How does a small protein grip a surface where greasy side chains lie among acidic and basic ones? It has to cover the nonpolar patches without stranding a charge, and an exposed strand adds backbone groups in need of partners. That is the problem posed by this site on an archaeal DNA polymerase beta domain region protein.

The target sequence: MQEKQSLDKLKVAVKKLREHYDVHAVILFGSRARGDYKPWSDYDLLIIADFTERYLDRIGRLLEILDLGINLEPHPYTLNEALEMLKKGSPTILDALSEGIILFESKKFEVVKKAYEELLKKGLKKSKVSYVLPEKE

The starting design, a 73-residue minibinder: MKRRVVPRSSSDFDFLLDNDEDPEVLFRRFYRRIMRFYRRRLRRARTEEEKRRLIRIVFRMLKIIFKFYLRRQ

Backbone model:
């Protein structure tokens, strides 16, 4: 599979997502963003949007919408869910913010970026295997 | 006294859901929801290709909840 063809499919994915949802961010993360992937590795996408479905229904619908010939693994969260996951130290959110490739973002995503910056200022630490959260006030 | 350490291998489910639930109960609930998704879509599938696509999608949904279950053991 060629890198250019995969990039084109990621662009189509963003377009399709925006046709179905009010999307605030689409971020490629994981091994495909880091560059240490295998040929069979999934494309992990953080998708922040105005979802109204229960989580597994989001997954099922997105796997239907994004059936584009590459293995996309969606991580679909509302803005509030993403903020709560960030505060709890979710590796999905933290990996996306620290090493992800932003495919799309809107103004509403800025609140998540600011929250991440505050965690960094308070002492969030990242290693190859873990995040260490700062102490709560 | 100790800072909270979160393994980068942690599942999304550890952060979406209350961690107090028995993992087997939670897994069975997710499995039922996936099968309900499957049945609803299967009734609308008109071609064998649509049915095969649906099976691929369900398998990928199951992979997601199996990753969660195995990490919670």
């Amino acid at each position: 599979m060629q890198e250019k063809q995969s990039l084109d499919k990621l662009k189509v994915a963003v377009k399709k997502l925006r046709e179905h949802y009010d999307v605030h961010a689409v971020i490629l993360f994981g091994s495909r963003a880091r560059g240490d992937y295998k040929p069979w590795s999934d494309y992990d996408l953080l998708i922040i949007a105005d979802f109204t479905e229960r989580y597994l229904d989001r997954i099922g619908r997105l796997l239907e919408i994004l059936d584009l010939g590459i293995n996309l693994e969606p991580h679909p969260y509302t803005l509030n869910e993403a903020l709560e996951m960030l505060k709890k130290g979710s590796p999905t959110i933290l990996d996306a913010l620290s090493e992800g490739i932003i495919l799309f973002e809107s103004k509403k995503f800025e609140v998540v970026k600011k929250a991440y910056e505050e965690l960094l200022k308070k002492g969030l630490k990242k290693s190859k295997v873990s995040y260490v959260l700062p102490e709560k006030e | 006294m100790k800072r909270r350490v979160v393994p980068r291998s942690s599942s999304d489910f550890d952060f979406l859901l209350d961690n107090d639930e028995d993992p087997e109960v939670l897994f069975r609930r997710f499995y039922r929801r996936i099968m309900r998704f499957y049945r609803r879509r299967l009734r609308r599938a008109r071609t064998e290709e649509e049915k095969r696509r649906l099976i691929r999608i369900v398998f990928r949904m199951l992979k997601i909840i199996f990753k969660f279950y195995l990490r919670r053991q």

Every structure and outcome here is a prediction, with no binding measurements behind it. Each variant is compared with the parent, the best design so far, and all changes are to the binder.

## Position 13

What does F13->L do in the binder's first helix?

Result: The variant ranks much higher and becomes the parent. Leucine rests against target Y55, as phenylalanine did. Elsewhere, binder F15 gains a backbone hydrogen bond with target K88, and binder R33 a salt bridge with target D57. The smaller side chain may let the helices settle better.

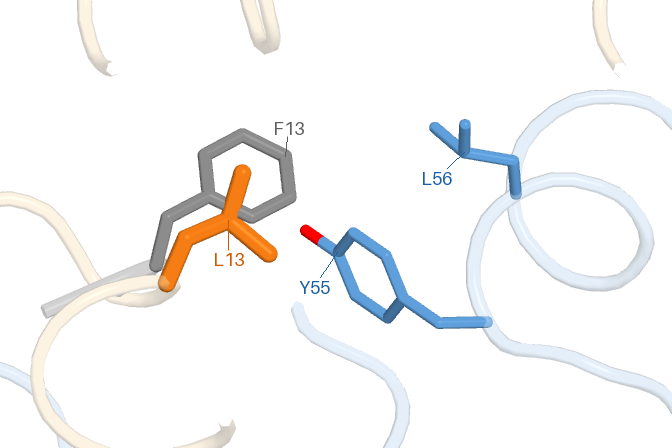
F13->L near target Y55 and L56, with the old side chain gray, the new one orange and target residues blue. Throughout, dashed lines are the polar contacts of just the one model drawn; the text goes by what most predictions agree on, which may be fewer bonds.

## Positions 10, 15 and 30

How do S10->H, F15->L and F30->W fare together?

Result: The modelled interface deteriorates sharply. H10 and W30 keep their respective contacts with target P91 and L56. But F15, in the first helix, spread across target M85 and the stretch from K88 to P91, whereas leucine only grazes K88. Losing that broad ring is the likeliest cause.

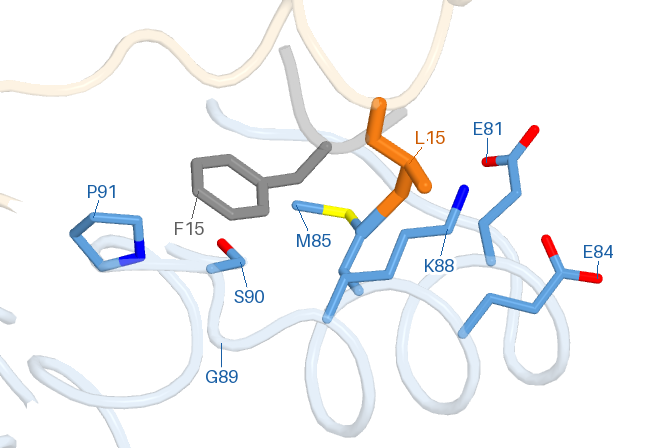
F15->L beside target M85 and K88 through P91.

## Positions 12, 15 and 18

What follows from D12->E, F15->N and D18->E?

Result: Binding is predicted to weaken greatly. Binder D12 hydrogen-bonded to target H75, Y77 and T92, while the longer glutamate keeps only the bond to T92. N15 gives up most of the ring's contacts, and E18 loses the salt bridge with target K88. Any of these could contribute.

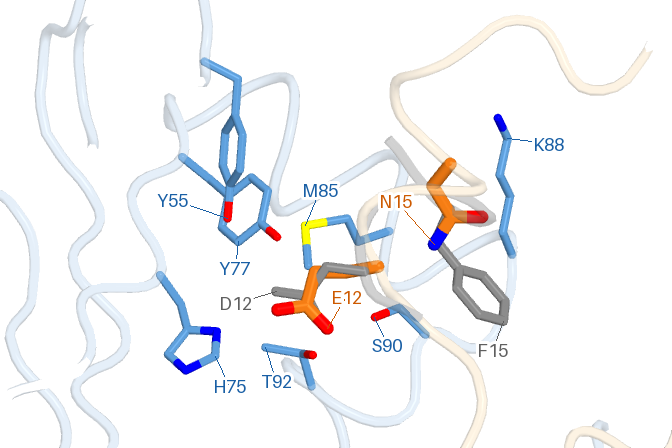
D12->E and F15->N near target H75, Y77, M85, K88 and T92.

## Positions 5, 8 and 18

And V5->L, R8->K and D18->W?

Result: This variant ranks far lower. In the binder's early loop, R8 formed salt bridges with target D95 and E99. Lysine keeps the charge but reaches neither, suggesting that arginine's long, forked tip matters. W18 also loses the bridge to target K88, while L5 still touches target V132.

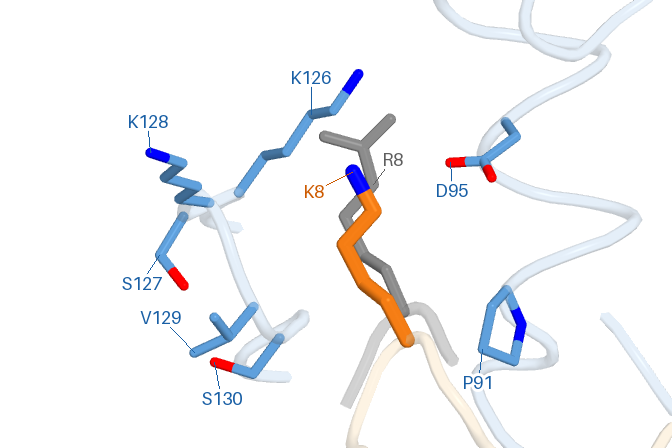
R8->K near target D95 and K126 through S130.

## Positions 4, 15 and 57

What happens with R4->M, F15->R and I57->K?

Result: The design is much less likely to bind, by the model, which cannot place it reliably. New contacts are therefore unknown. Plausibly, charges are poor replacements for F15, which covered target M85 and P91, and I57, which lay against target L63.

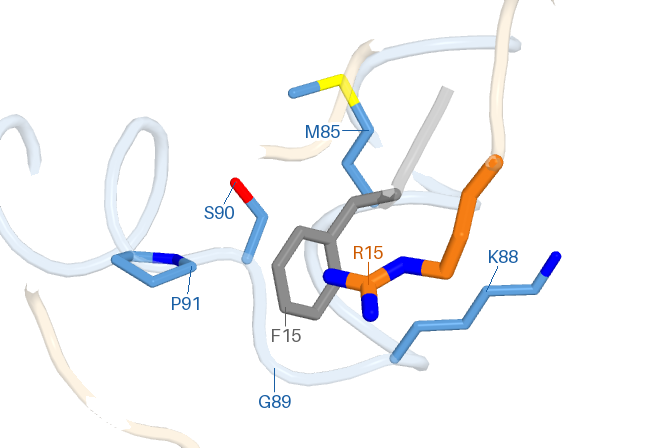
F15->R with target M85 and K88 through P91.

## Positions 4, 53 and 71

What about R4->K, R53->K and R71->Q?

Result: The modelled interface improves, and these changes are carried forward. K4 keeps its backbone pairing with target L133 but drops the hydrogen bond to the backbone of target K88. In the third helix, K53 retains the salt bridge with target D67, and position 71 stays away from the interface. The contacts do not explain the gain.

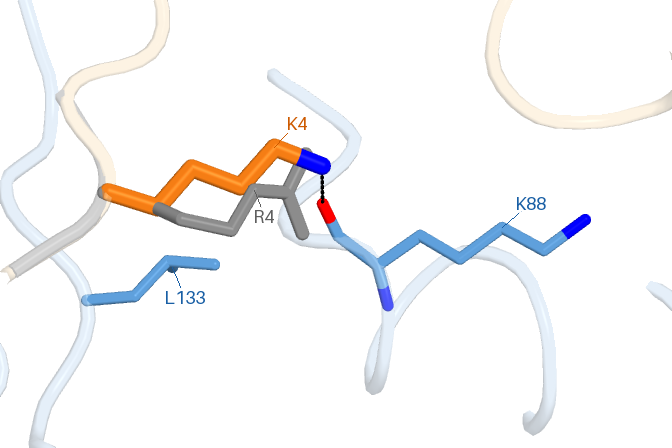
R4->K beside target K88 and L133.

## Position 33

How does R33->W fare in the second helix?

Result: It ranks lower. Arginine sat near a like charge, target R54, but formed a salt bridge with target D57. Tryptophan touches target L56 and D57 without pairing with either charge, and losing the bridge may outweigh the relief from repulsion.

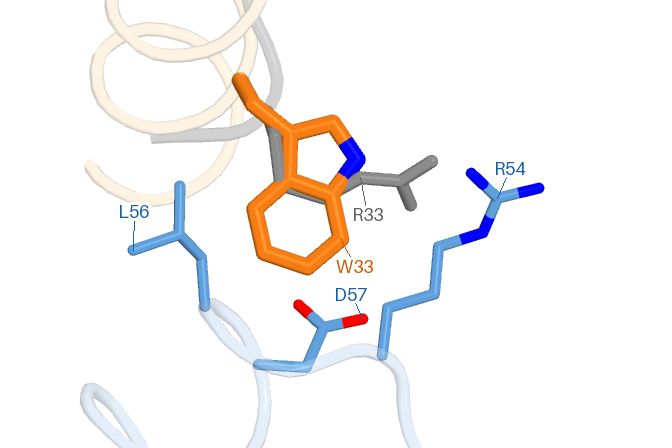
R33->W beside target R54, L56 and D57.

## Positions 17, 60 and 65

What do L17->T, R60->Y and I65->K do?

Result: Predicted binding weakens substantially. Y60 lies against target I59, L63 and E73, but lacks arginine's salt bridge to E73 and hydrogen bond to the backbone of target L72. K65 abandons isoleucine's contact with target L56. These third-helix losses probably matter more than L17's faint touch on target K88.

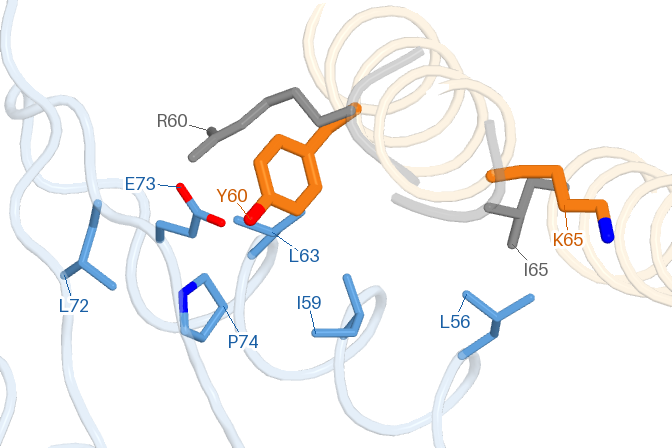
R60->Y and I65->K near target L56, L63, L72 and E73.

## Positions 12, 17 and 64

How does the model treat D12->Q, L17->F and I64->A?

Result: The variant ranks far below the parent. Neutral Q12 hydrogen-bonds to target Y55 and H75, letting go of Y77 and T92. Alanine appears too short to reach target I59 as I64 did, and F17 only brushes target Y55. Both polar fit and nonpolar cover seem to suffer.

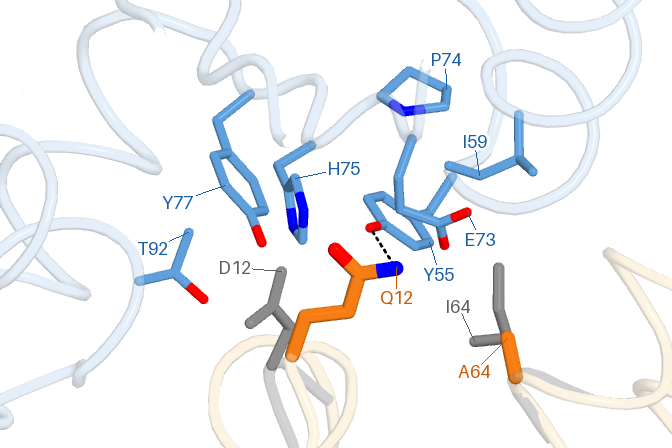
D12->Q and I64->A near target Y55, I59, H75, Y77 and T92.

## Position 57

What does I57->H do on its own?

Result: The modelled interface deteriorates greatly. Isoleucine in the third helix nestled against target L63 and E64, while histidine hardly meets L63. The binder shifts and gains salt bridges elsewhere, but these apparently cannot make up for a polar ring on this nonpolar patch.

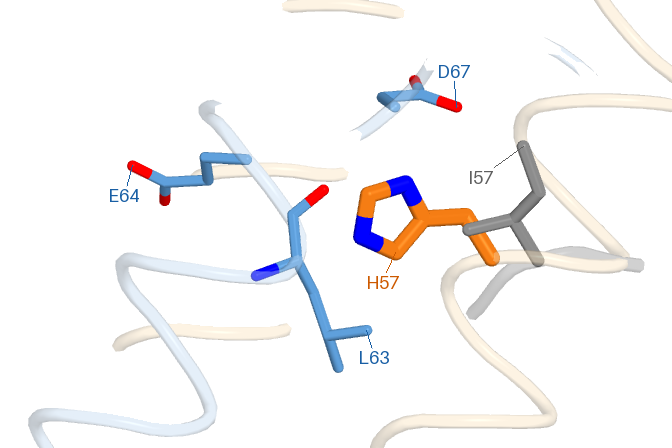
I57->H near target L63, E64 and D67, with the old binder laid onto the new pose.

## Positions 3, 6 and 30

What comes of R3->P, V6->I and F30->Q?

Result: Binding is predicted to weaken. Proline loses R3's hydrogen bonds to the backbone of target G123 and L133. In the binder's strand, I6 keeps its pairing with target Y131 and adds contact with target G89. Q30 still meets target L56, but a polar amide may suit that leucine less well.

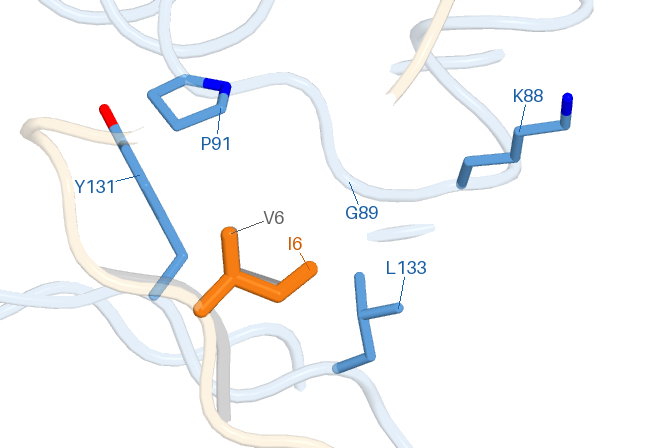
V6->I among target G89, P91, Y131 and L133.

## Positions 3, 6 and 33

And V6->I combined with R3->E and R33->E?

Result: The ranking is essentially unchanged, and the parent stays. E3 loses arginine's hydrogen bonds but no longer puts a like charge near target K125. E33 trades the bridge with target D57 for one with R54, so position 33 may accept either charge if it finds a partner. I6 makes the same contacts as in the previous variant and looks tolerable.

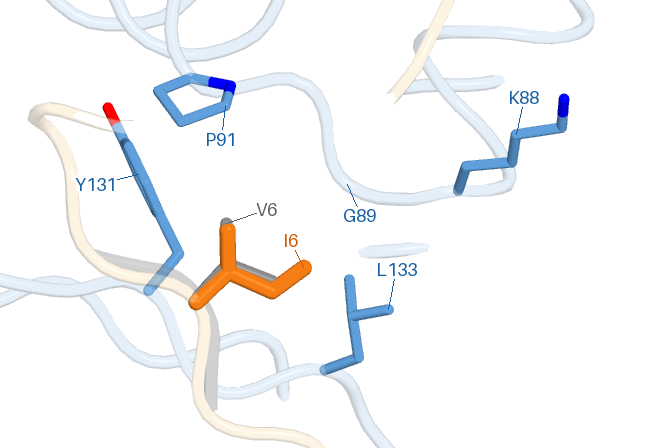
V6->I with target G89, P91, Y131 and L133.

## Positions 3, 16 and 61

How do R3->Y, L16->H and M61->H fare?

Result: By the model, binding becomes far less likely. Y3 lies on target V132 and P134 without arginine's hydrogen bonds. H16, in the first helix, loses target M85, and H61, in the third, moves from target L56 and G60 to L63. The polar histidines are the likelier culprits, since those hydrogen bonds were dispensable in the previous variant.

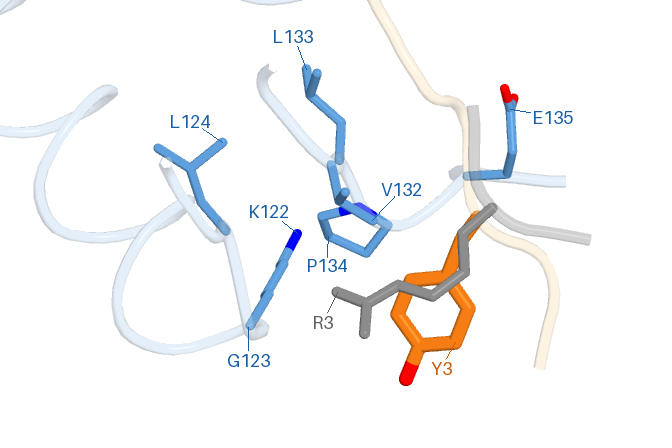
R3->Y near target G123 and V132 through E135.

## Positions 1, 16 and 60

What is the effect of M1->R, L16->M and R60->M?

Result: The design ranks much lower. Position 1 still only skims target E135, and M16 keeps leucine's contacts with target Y55, Y77, E81 and M85. Suspicion falls on M60, which, like tyrosine earlier, loses the salt bridge with target E73 and the hydrogen bond to target L72.

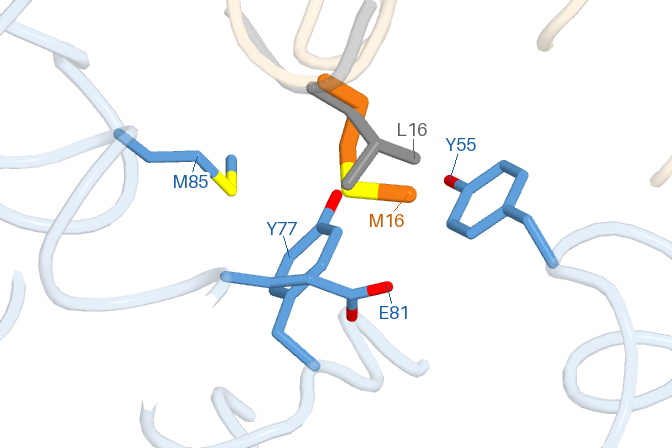
L16->M among target Y55, Y77, E81 and M85.

## Positions 14, 17 and 24

What about D14->F, L17->V and E24->D?

Result: Binding is predicted to strengthen, and this becomes the parent. None of the new side chains touches the target steadily, so the contacts offer no explanation. Binder F15 even loses its backbone hydrogen bond with target K88, which suggests that bond is optional.

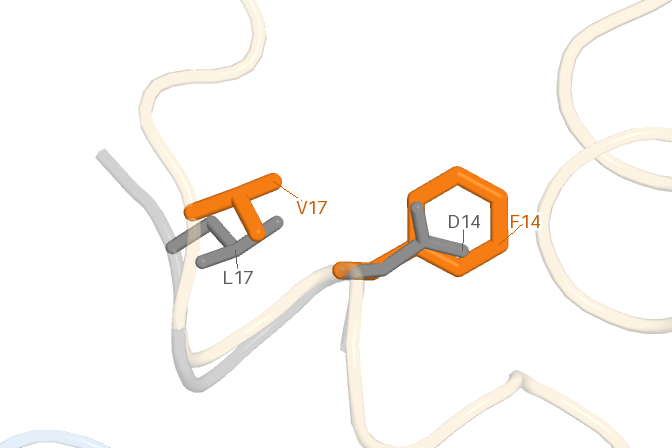
L17->V and D14->F, with no target residue close enough to be drawn.

## Positions 8, 15 and 37

How do R8->A, F15->N and F37->S turn out?

Result: The modelled interface deteriorates severely. A8 keeps its backbone pairing with target V129 but loses the bridges to target D95 and E99. N15 retains only target M85, and S37, in the second helix, leaves target G60 and E64. Binder D12 also slips from target H75 and T92, so the damage seems widespread.

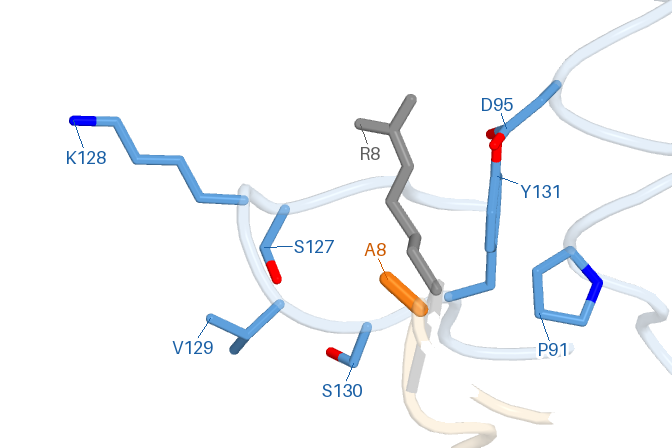
R8->A near target D95 and S127 through Y131.

## Positions 3, 8 and 37

What happens with R3->K, R8->E and F37->Y?

Result: The variant ranks far lower. Neither K3 nor E8 holds on to the target, and binder V5 leaves target V132. Glutamate at position 8 would face target D95 and E99, so repulsion may dislodge this segment. Y37 stays on target G60 and hydrogen-bonds to E64.

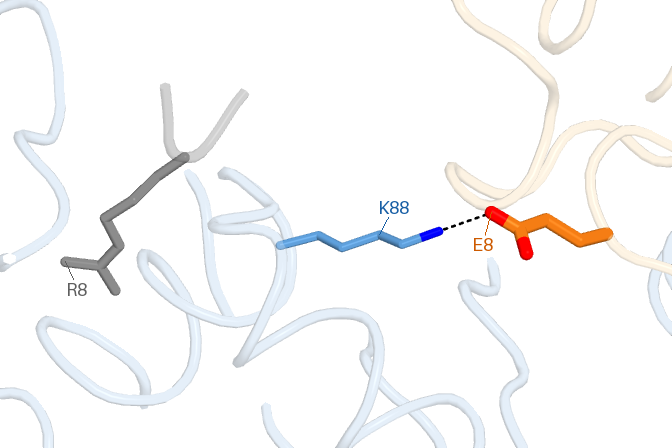
R8->E with target K88, the old binder laid onto the new pose.

## Positions 16, 57 and 64

What do L16->N, I57->A and I64->N do?

Result: Predicted binding weakens drastically, and no trustworthy arrangement of the complex emerges. L16 covered target Y55, Y77 and M85, I57 met target L63, and I64 met target I59. Making them all smaller or polar probably removes too much nonpolar contact.

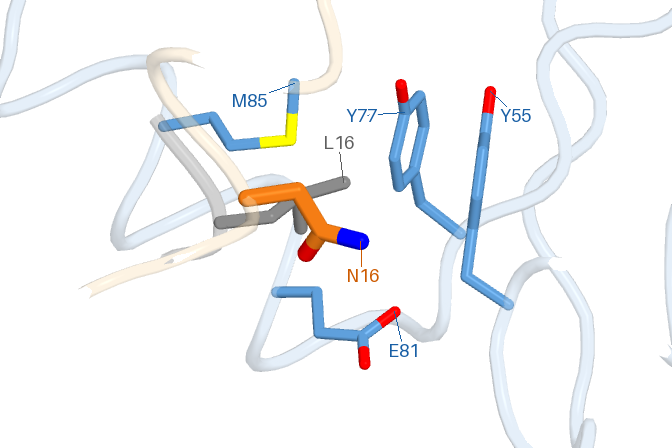
L16->N with target Y55, Y77, E81 and M85.

## What this target wants

The best design carries F13->L, R4->K, R53->K, R71->Q, D14->F, L17->V and E24->D. It ranks far above the start, with a confidently predicted interface.

Its sequence: MKRKVVPRSSSDLFFLVDNDEDPDVLFRRFYRRIMRFYRRRLRRARTEEEKRKLIRIVFRMLKIIFKFYLQRQ

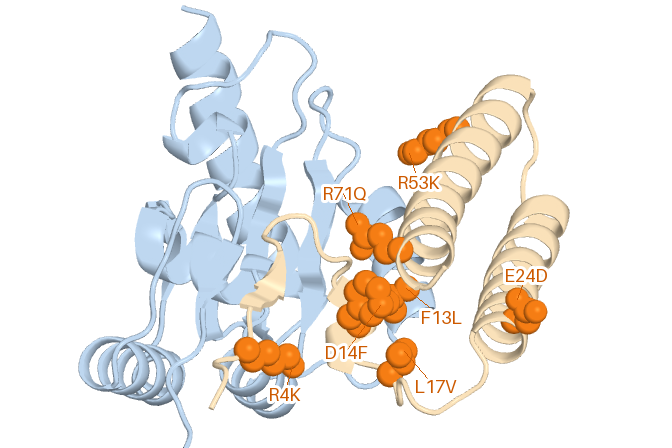
The final complex, with the target pale blue, the binder pale orange and side chains that differ from the start as orange spheres.

The predictions favor nonpolar side chains across the target's helices. The firmest evidence, from single changes, is for leucine over phenylalanine at binder position 13, against target Y55, and isoleucine over histidine at 57, against target L63. Combined changes also point to keeping the broad ring of F15 over target M85 to P91, L16 on target Y55 and Y77, and M61, I64 and I65 on the target helix bearing L56, I59 and G60.

Around these, the model favors precisely fitted polar groups: R8 reaching target D95 and E99, the short D12 bonding to target H75, Y77 and T92, R60 meeting target L72 and E73, and a charge at 33 paired with target D57 or R54. Binder residues 4, 6 and 8 pair their backbone with target L133, Y131 and V129.

The changes to avoid, by these predictions, are shrinking the nonpolar anchors or making them polar, leaving the target's acids without partners, and assuming that a side chain of the same charge will reach the same place.